# Side-chain replacements in a nanobody against a Ruminococcus helix-turn-helix regulator

The target was a helix-turn-helix transcriptional regulator from Ruminococcus, possibly a single domain of the full protein. The site of interest lay on a helix midway along the chain and on the helices and loops toward its C-terminus.

Target sequence: MKQTGLESISKAAGVSSQHLCRLFRQTLNCRPMEYITKRNIQAAKMLLAETQKTIDQIAGETGFCDSSYFCKIFQRFESITPSQFRSIEQAL

The binder was a 126-residue nanobody, numbered here sequentially rather than by an antibody scheme.

Starting sequence: QVQLQESGGGLVQAGGSLRLSCAASGGTISNNILAWFRQAPGKAREFAAGISSTGSRTDYEDSVKGRFTISRDNAKNTMYLQMNSLKPEDTAVYYCAAVPYYRVSYYRSESSYDYWGKGTQVTVSS

In silico complex, binder last:
């Protein structure tokens, strides 16, 4: 999930920040989740290859509010961790 | 699976230019490190140019640096090699090669690459 305002929204909605983060990411009425997540992962790959931003920064900038979840999903899509991907791509 | 097909080879006079294309089918190459290798008559196949999966990094063999430009268009599933200021020494069969980035150990070694095109002949006359 994505933004510094999540705690404020979660308080107003009566749900945990983690739950709201998951709901916000998955849907606001569920899209083709694979397509949205794949777009976000592609954006993350560009930032990993082109910058020295931290994994936490990249997760936040690419629509993941939890860097732990970002790394899990990244590895599911790309077969390696974000740090490993960066190392490979920047070594060329 | 992934199949690679080179095009754009031919006969050209020294000082001329050619642009090679490598089109992929049967799967996407967007997660692949890509390279061009070339094999001159009677010689081993050698690395000419390589490009990272995002296209943000490139590398060239010293003999082609400054004259050749590797590029890729992941949306078109295609890699290119722009060859300028061609010399007779550039005469070779040019191969495109691909490997998923998570499998690569040393990108200049031909043994690192899983997928290969059949090659396209480039002949540079004096």
């Amino acid at each position: 999930m994505k933004q510094t305002g999540l705690e404020s929204i979660s308080k107003a909605a009566g749900v945990s920040s983690q739950h709201l983060c998951r709901l916000f990411r998955q849907t606001l009425n569920c899209r083709p989740m694979e397509y949205i997540t794949k777009r976000n992962i592609q954006a993350a790959k560009m930032l990993l290859a082109e910058t020295q931003k931290t994994i936490d920064q990249i997760a936040g900038e690419t629509g993941f509010c939890d860097s732990s979840y970002f790394c899990k999903i990244f590895q599911r899509f790309e077969s390696i961790t974000p740090s490993q991907f960066r190392s490979i791509e920047q070594a060329l | 699976q992934v199949q690679l097909q080179e095009s754009g080879g031919g006969l050209v006079q020294a000082g001329g230019s050619l642009r090679l294309s490598c089109a992929a089918s049967g799967g996407t190459i967007s997660n692949n490190i890509l390279a061009w290798f070339r094999q001159a008559p009677g010689k081993a196949r050698e690395f000419a140019a390589g490009i990272s999966s995002t296209g943000s990094r490139t590398d060239y063999e010293d003999s082609v640096k400054g004259r050749f430009t590797i590029s890729r268009d992941n949306a078109k599933n295609t890699m290119y090699l722009q060859m300028n200021s061609l010399k007779p020494e550039d005469t070779a069969v040019y191969y495109c090669a691909a490997v998923p980035y998570y499998r690569v150990s040393y990108y200049r070694s031909e043994s690192s690459y899983d997928y290969w095109g059949k090659g396209t002949q480039v002949t540079v006359s004096s």

All structures and effects on binding were computed, and none was tested at the bench. Each design was made from the parent sequence, meaning the best one up to that point, and only improvements were carried forward.

## Ile51 to Pro, Ser52 to Ala and Ser53 to His

These three adjacent replacements in the binder's CDR2 were predicted to destabilize the complex and were dropped. Neither the starting nanobody nor this design had a reliable position on the target, so no contact could explain the difference.

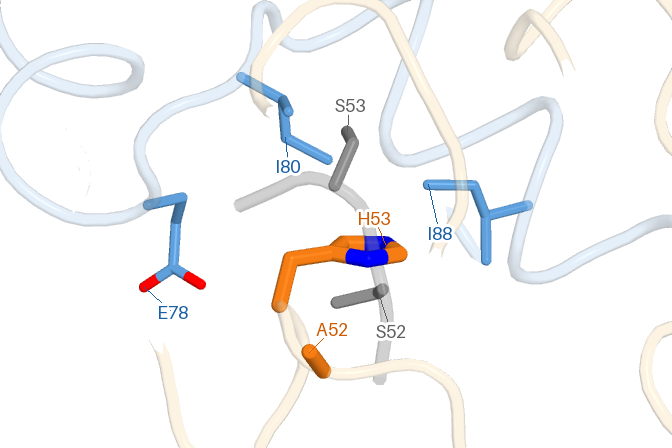
Ser53 to His and Ser52 to Ala near target Glu78, Ile80 and Ile88, with the parent overlaid on the new pose, old side chains gray, new ones orange and target residues blue. Each close-up shows one of several predicted models, with close polar atoms joined by dashes; a bond that most other predictions lack is treated as absent in the text.

## Ile33 to Val and Ser52 to Leu

With Val33 in CDR1 and Leu52 in CDR2, predicted binding weakened. One replacement trimmed a methyl group and the other exchanged a small hydroxyl side chain for a larger hydrocarbon, but the binding mode remained uncertain.

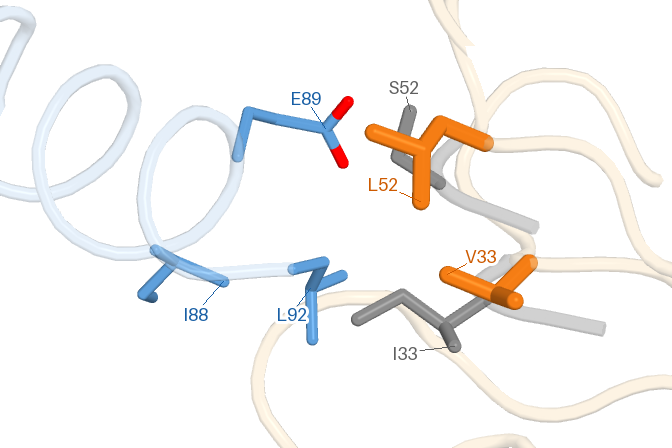
Ser52 to Leu and Ile33 to Val, with target Ile88, Glu89 and Leu92.

## Asn31 to Leu, Ile51 to Phe and Tyr101 to His

This set, one replacement in each CDR, was computed to be unfavorable. It added hydrophobic bulk to CDR1 and CDR2 and put a smaller ring in CDR3, without producing an interface that could be interpreted.

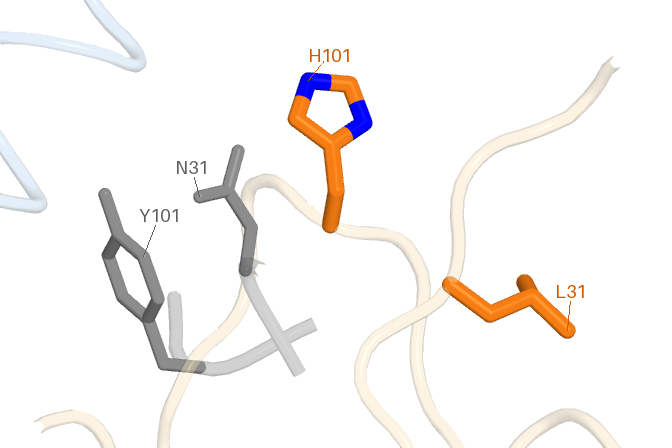
Tyr101 to His and Asn31 to Leu, with the parent overlaid on the new pose and no target residue close enough to draw.

## Asn31 to Asp, Ser53 to Arg, Thr54 to Ile and Tyr101 to Glu

The predicted outcome of these four replacements was a less stable complex. Three introduced charges, which generally need well-placed partners to repay the loss of surrounding water. The placement was too doubtful to tell whether they had any.

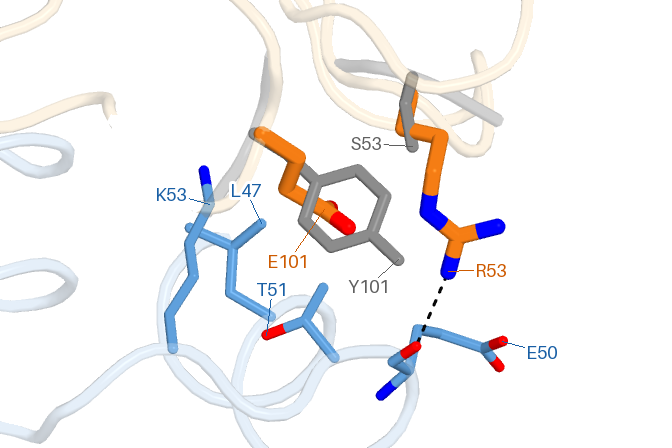
Tyr101 to Glu and Ser53 to Arg near target Leu47, Glu50, Thr51 and Lys53, with the parent overlaid on the new pose.

## Asn31 to Gly, Gly50 to Gln, Ser53 to Glu and Tyr101 to Trp

With these replacements, modelled binding fell below that of the parent sequence. CDR1 gained a flexible glycine, CDR2 lost one and took on a charge, and CDR3 received a larger ring. No dependable contacts emerged to explain the result.

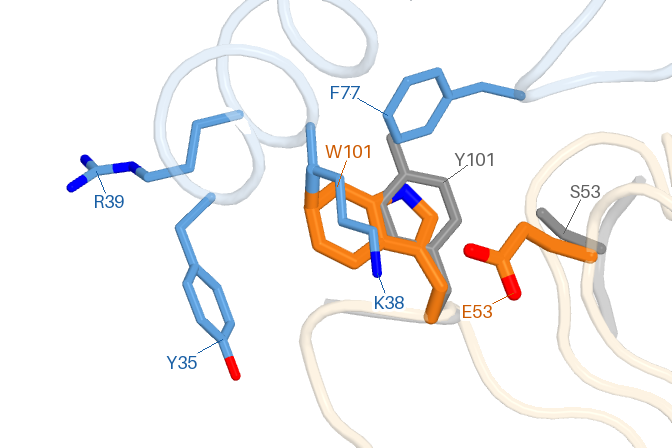
Tyr101 to Trp and Ser53 to Glu near target Tyr35, Lys38, Arg39 and Phe77, with the parent overlaid on the new pose.

## Ser30 to Gly and Ser52 to Leu

Gly30 and Leu52 together were unfavorable in the prediction. Each removed a hydroxyl from the binder, but without a settled orientation the loss could not be traced to a hydrogen bond.

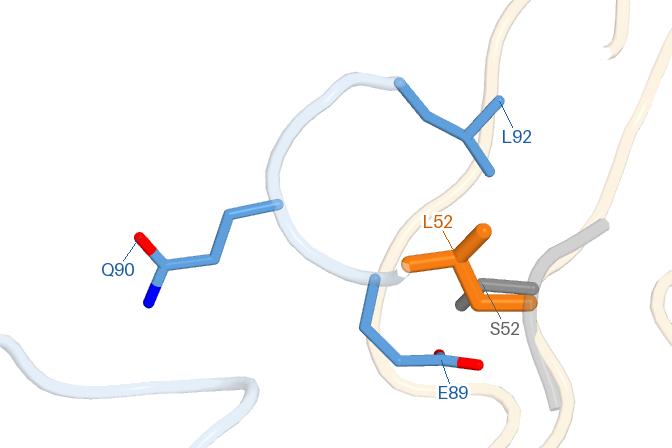
Ser52 to Leu, with target Glu89, Gln90 and Leu92.

## Ile51 to Met, Ser52 to Leu and Arg57 to Asn

These CDR2 replacements destabilized the modelled complex, whose geometry was again uncertain. Leu52 had now appeared in three poorer designs, though always with other replacements that could have been responsible.

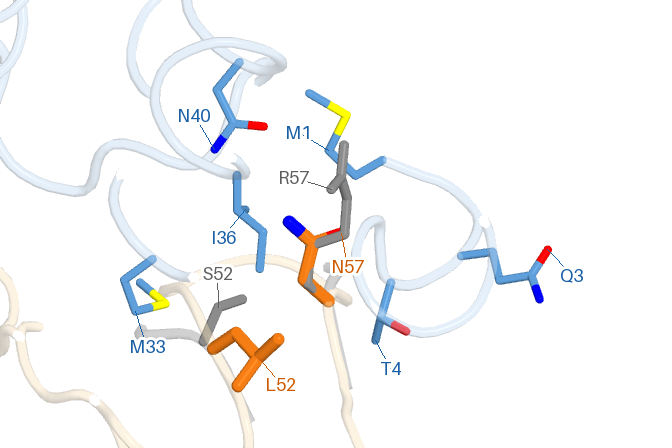
Arg57 to Asn and Ser52 to Leu near target Met1, Met33, Ile36 and Asn40, with the parent overlaid on the new pose.

## Gly50 to Leu

With Leu50 alone, predicted binding held about steady. The start of CDR2 apparently had room for a large side chain, but the nanobody still found no convincing placement, and the replacement was not kept.

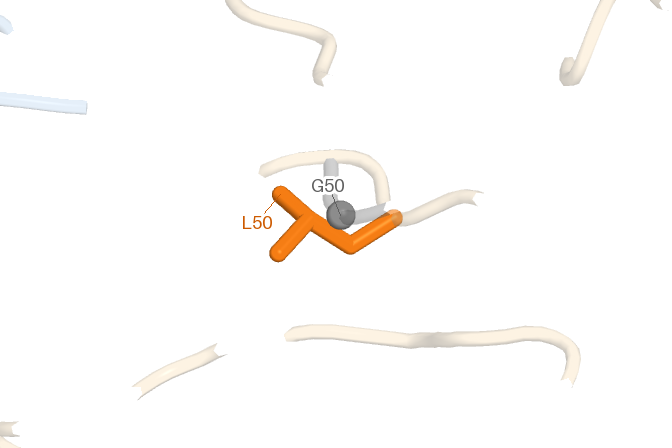
Gly50 to Leu, with no target residue near enough to show.

## Ile33 to Leu and Arg57 to Pro

Leu33 with Pro57 was predicted to be unfavorable, so the starting nanobody remained the parent sequence. Proline removed both a charge and a backbone hydrogen-bond donor from CDR2, although no trustworthy contacts showed whether either mattered.

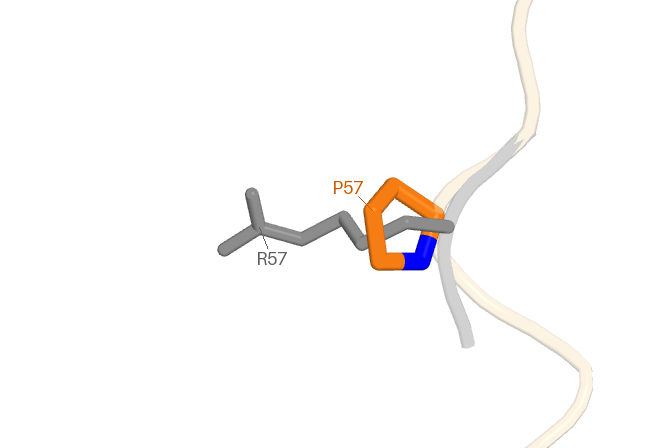
Arg57 to Pro, with the parent overlaid on the new pose and no target residue within drawing range.

## Asn31 to Arg

Arg31 in CDR1 was predicted to stabilize the complex and entered the parent sequence. Where the asparagine version had no reliable placement, this design had a defined interface, with the arginine lying against target Glu78 and hydrogen bonding to target Ser79. As the only replacement, it earned the credit. A long, positive side chain beside an acidic residue plausibly helped fix the nanobody's orientation.

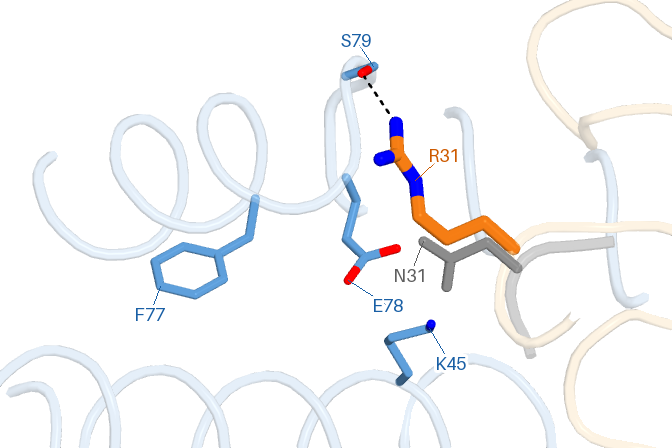
Asn31 to Arg, with target Lys45, Phe77, Glu78 and Ser79.

## Ser30 to Glu and Arg57 to Asn

With Glu30 and Asn57, predicted binding improved, and both were carried forward. In CDR1, Ser30 had only grazed target Lys45, whereas the longer, acidic glutamate formed a salt bridge with target Lys38 and a hydrogen bond to target Gln42.

In CDR2, Arg57 had rested on target Gln90 and bonded to its backbone. The shorter asparagine bonded instead to the backbone of target Ala49 and Glu89, linking two helices, and binder Ser56 gained a hydrogen bond to target Glu50. Either replacement, or both, could have supplied the gain.

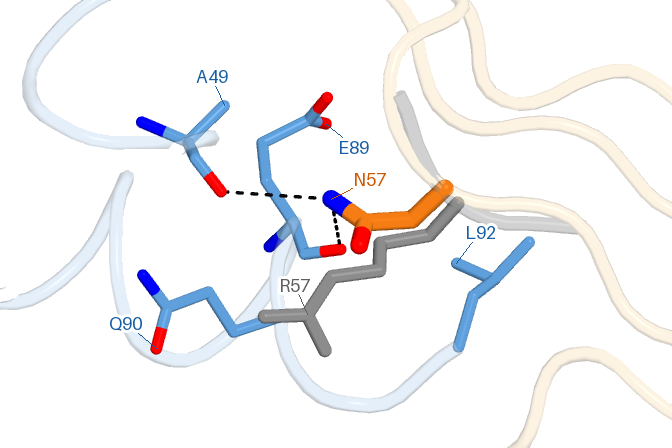
Arg57 to Asn, with target Ala49, Glu89, Gln90 and Leu92.

## Ser52 to Met and Tyr101 to Asn

Met52 with Asn101 was computed to be strongly unfavorable and was discarded. Binder Ser52 had touched and hydrogen bonded to target Glu89. Binder Tyr101 had bonded to the side chain and backbone of target Glu78 while packing against target Ile80 and Phe85. After the replacements the nanobody had no dependable placement, perhaps because two attachment points had been disturbed at once.

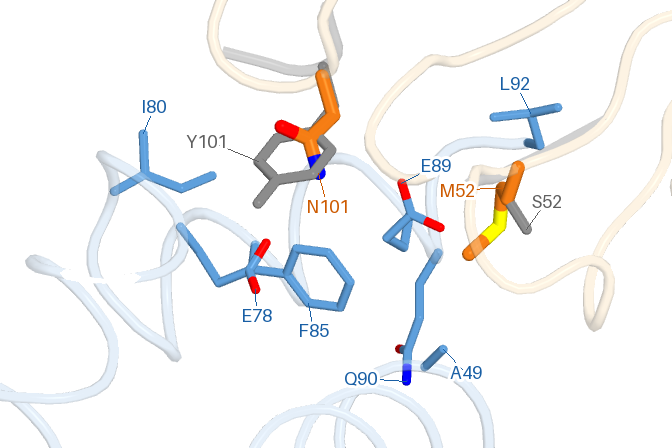
Tyr101 to Asn and Ser52 to Met, overlaid on the parent's pose, with target Glu78, Ile80, Phe85 and Glu89.

## Gly50 to Ile and Asp59 to Lys

Ile50 and Lys59 left the predicted stability of the complex about unchanged and were not retained. The original CDR2 residues had scarcely reached target Leu92. Both new side chains packed against it, as did binder Ser52, and Lys59 bonded to its backbone. However, binder Asn57 lost its bond to the backbone of target Ala49, which may have offset those gains.

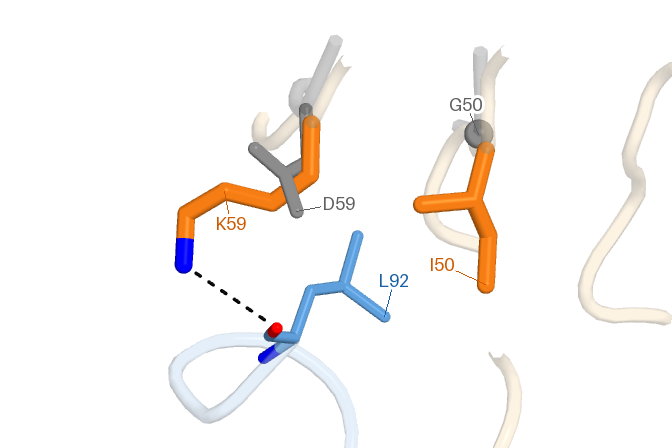
Asp59 to Lys and Gly50 to Ile, with target Leu92.

## Ser52 to Met and Asp59 to Lys

With Met52 and Lys59, modelled binding weakened, and the parent sequence stood. Methionine still lay against target Glu89 but could not reproduce the serine's hydrogen bond. Lys59 made no lasting contact where aspartate had brushed target Leu92, and binder Asn57 again lost its bond to target Ala49. In this setting, polar contacts seemed to have been given up with no new packing in return.

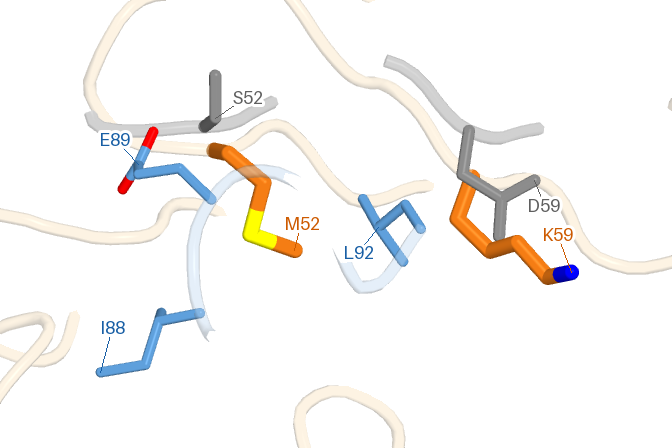
Ser52 to Met and Asp59 to Lys, with target Ile88, Glu89 and Leu92.

## Asp59 to Lys and Tyr101 to Asn

Lys59 with Asn101 had essentially no predicted effect and was not kept. Asparagine gave up the tyrosine's bonds to target Glu78 and only skimmed target Ile80, Phe85 and Ile88. Meanwhile Lys59 packed against target Leu92 and bonded to its backbone, and binder Ile33 met target Ile88. Either these contacts compensated, or the tyrosine mattered less than its contacts suggested.

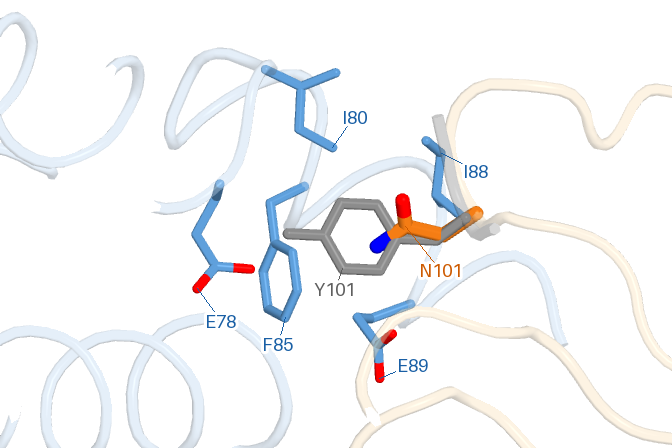
Tyr101 to Asn, with target Glu78, Ile80, Phe85 and Ile88.

## Gly50 to Ile, Asp59 to Ser, Tyr101 to Asn and Val104 to Gln

Together, these replacements stabilized the modelled complex and gave a new parent sequence. Ile50 and Ser59 turned glancing contacts with target Leu92 into packing, and the serine also bonded to its backbone. In CDR3, Asn101 exchanged the tyrosine's contacts for packing against target Ile88, joined by Gln104, where valine had hardly reached.

Binder Ile33, Ser52 and Thr54 gained packing against target Ile88, Leu92 and Glu89, respectively. Binder Arg31 lost a salt bridge to target Glu78, and binder Tyr107 came away from target Leu92. A closer fit around the target's C-terminal end probably outweighed the losses, though no single replacement could be credited.

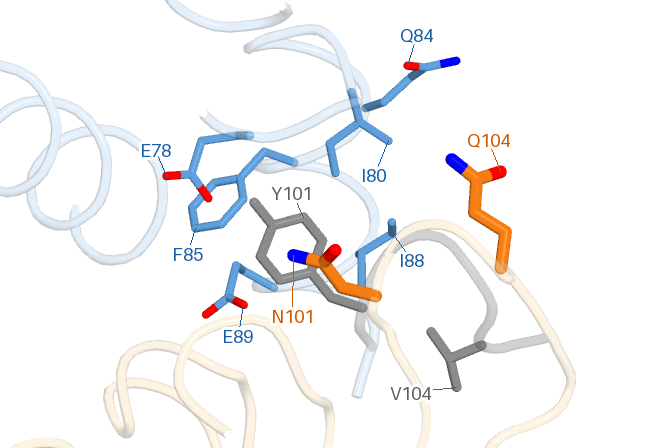
Tyr101 to Asn and Val104 to Gln, with target Glu78, Ile80, Phe85 and Ile88.

## Arg31 to Gln, Ser52 to Asn and Tyr107 to Val

With Gln31, Asn52 and Val107, predicted binding weakened sharply, and all three were dropped. Gln31 kept the arginine's contacts with target Phe77 and Glu78 and added a hydrogen bond to the latter, but lacked its charge. Asn52 bonded to the backbone of target Glu89 instead of its side chain. In CDR3, Val107 lay against target Leu92, whereas tyrosine had covered target Ile88.

Binder Asn57 and Asn101 gained contacts, but target Lys45 lost its salt bridge to binder Glu30 and its packing with binder Thr54, and binder Ile33 left target Ile88. These exchanges only partly explained so large a fall.

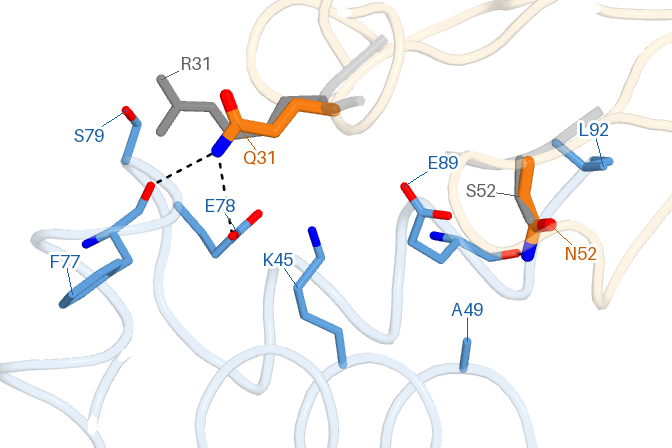
Arg31 to Gln and Ser52 to Asn, with target Lys45, Phe77, Glu78, Glu89 and Leu92.

## Glu30 to Leu, Ser52 to Ala, Thr54 to Ile and Asn57 to Lys

This combination was predicted to be highly unfavorable and was set aside. Binder Glu30 had paired with target Lys38 and Lys45 and bonded to target Gln42, while leucine found no steady partner. Ala52 and Ile54 kept most of the earlier packing but lacked the hydroxyls that had bonded to target Glu89, although the backbone bond from position 54 survived.

Lys57 lost the asparagine's backbone bonds to target Ala49 and Glu89, and binder Ser56 let go of target Glu50. A restored salt bridge from binder Arg31 and some new CDR3 packing apparently could not make up for the dismantled polar network.

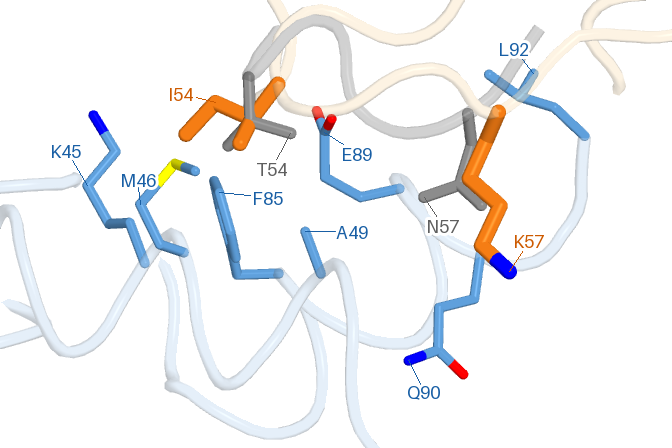
Thr54 to Ile and Asn57 to Lys, with target Lys45, Met46, Ala49, Phe85 and Glu89.

## Ser52 to Met, Ser59 to Lys and Arg103 to Lys

The computed outcome of Met52, Lys59 and Lys103 was a more stable complex, and they were kept. Methionine gave up the serine's hydrogen bond to target Glu89, but retained packing against that residue and target Leu92 and extended it to target Ile88. Binder Tyr107 also returned to target Leu92. Lys59 only brushed that leucine, losing the serine's backbone bond, and CDR3 position 103 had no steady contact before or after.

Binder Ile33, Thr54 and Asn57 each lost some packing, and binder Glu30 came near the like charge of target Glu78. Met52 had featured in two poorer designs, so it may have needed surroundings that now included Ile50 and Gln104 to span both hydrophobic residues. Its contribution was never isolated.

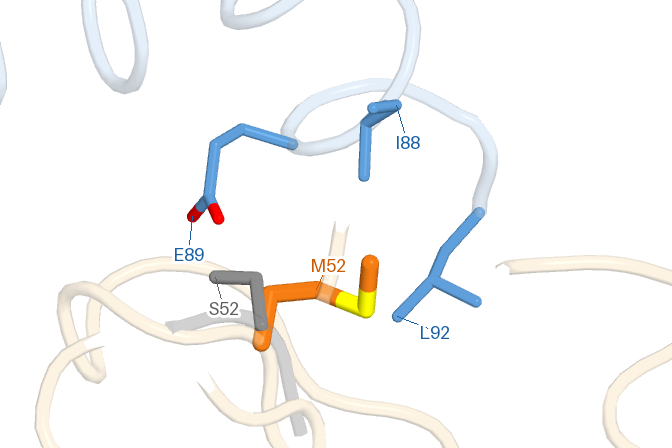
Ser52 to Met, with target Ile88, Glu89 and Leu92.

## The resulting nanobody and the target's preferences

That design was the best overall, with a confidently modelled interface and far better predicted binding than the start. It carried Ser30 to Glu, Asn31 to Arg, Gly50 to Ile, Ser52 to Met, Arg57 to Asn, Asp59 to Lys, Tyr101 to Asn, Arg103 to Lys and Val104 to Gln.

Final sequence: QVQLQESGGGLVQAGGSLRLSCAASGGTIERNILAWFRQAPGKAREFAAIIMSTGSNTKYEDSVKGRFTISRDNAKNTMYLQMNSLKPEDTAVYYCAAVPNYKQSYYRSESSYDYWGKGTQVTVSS

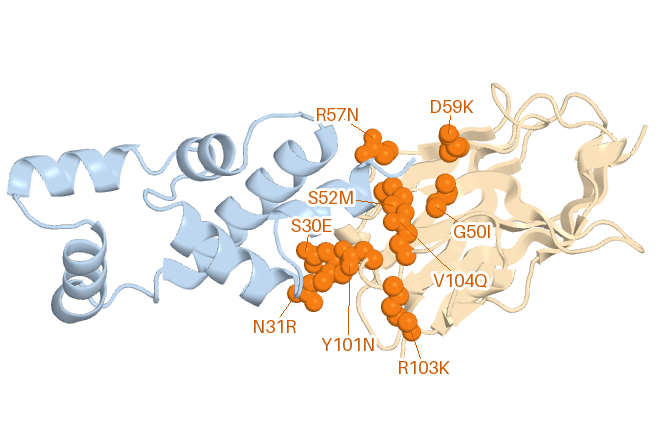
The whole final complex, with the target pale blue, the binder pale orange and side chains that differ from the start as orange spheres.

In CDR1, the predictions favored complementary charges: an acid at position 30 for target Lys45 and Gln42, and arginine at 31 for target Glu78 and the backbone of target Phe77. Arg31 was the only replacement shown to help on its own.

In CDR2, they favored compact polar side chains. Binder Ser53 and Thr54 bonded to target Glu89, with the threonine nestled against target Lys45, Met46, Ala49 and Phe85. Binder Ser56 engaged target Glu50, and binder Asn57 held the backbone of target Ala49 and Glu89.

Around target Ile88 and Leu92, they favored side chains large enough to pack, supplied by binder Ile50, Met52, Gln104 and Tyr107. Binder positions 59, 101 and 103 made little direct contact in the end.

The predictions disfavored combinations that removed a CDR1 charge, stripped the polar side chains at 54 and 57, or enlarged position 52 before the neighbouring packing was in place. Because those replacements came in groups, the warnings apply most firmly to the combinations.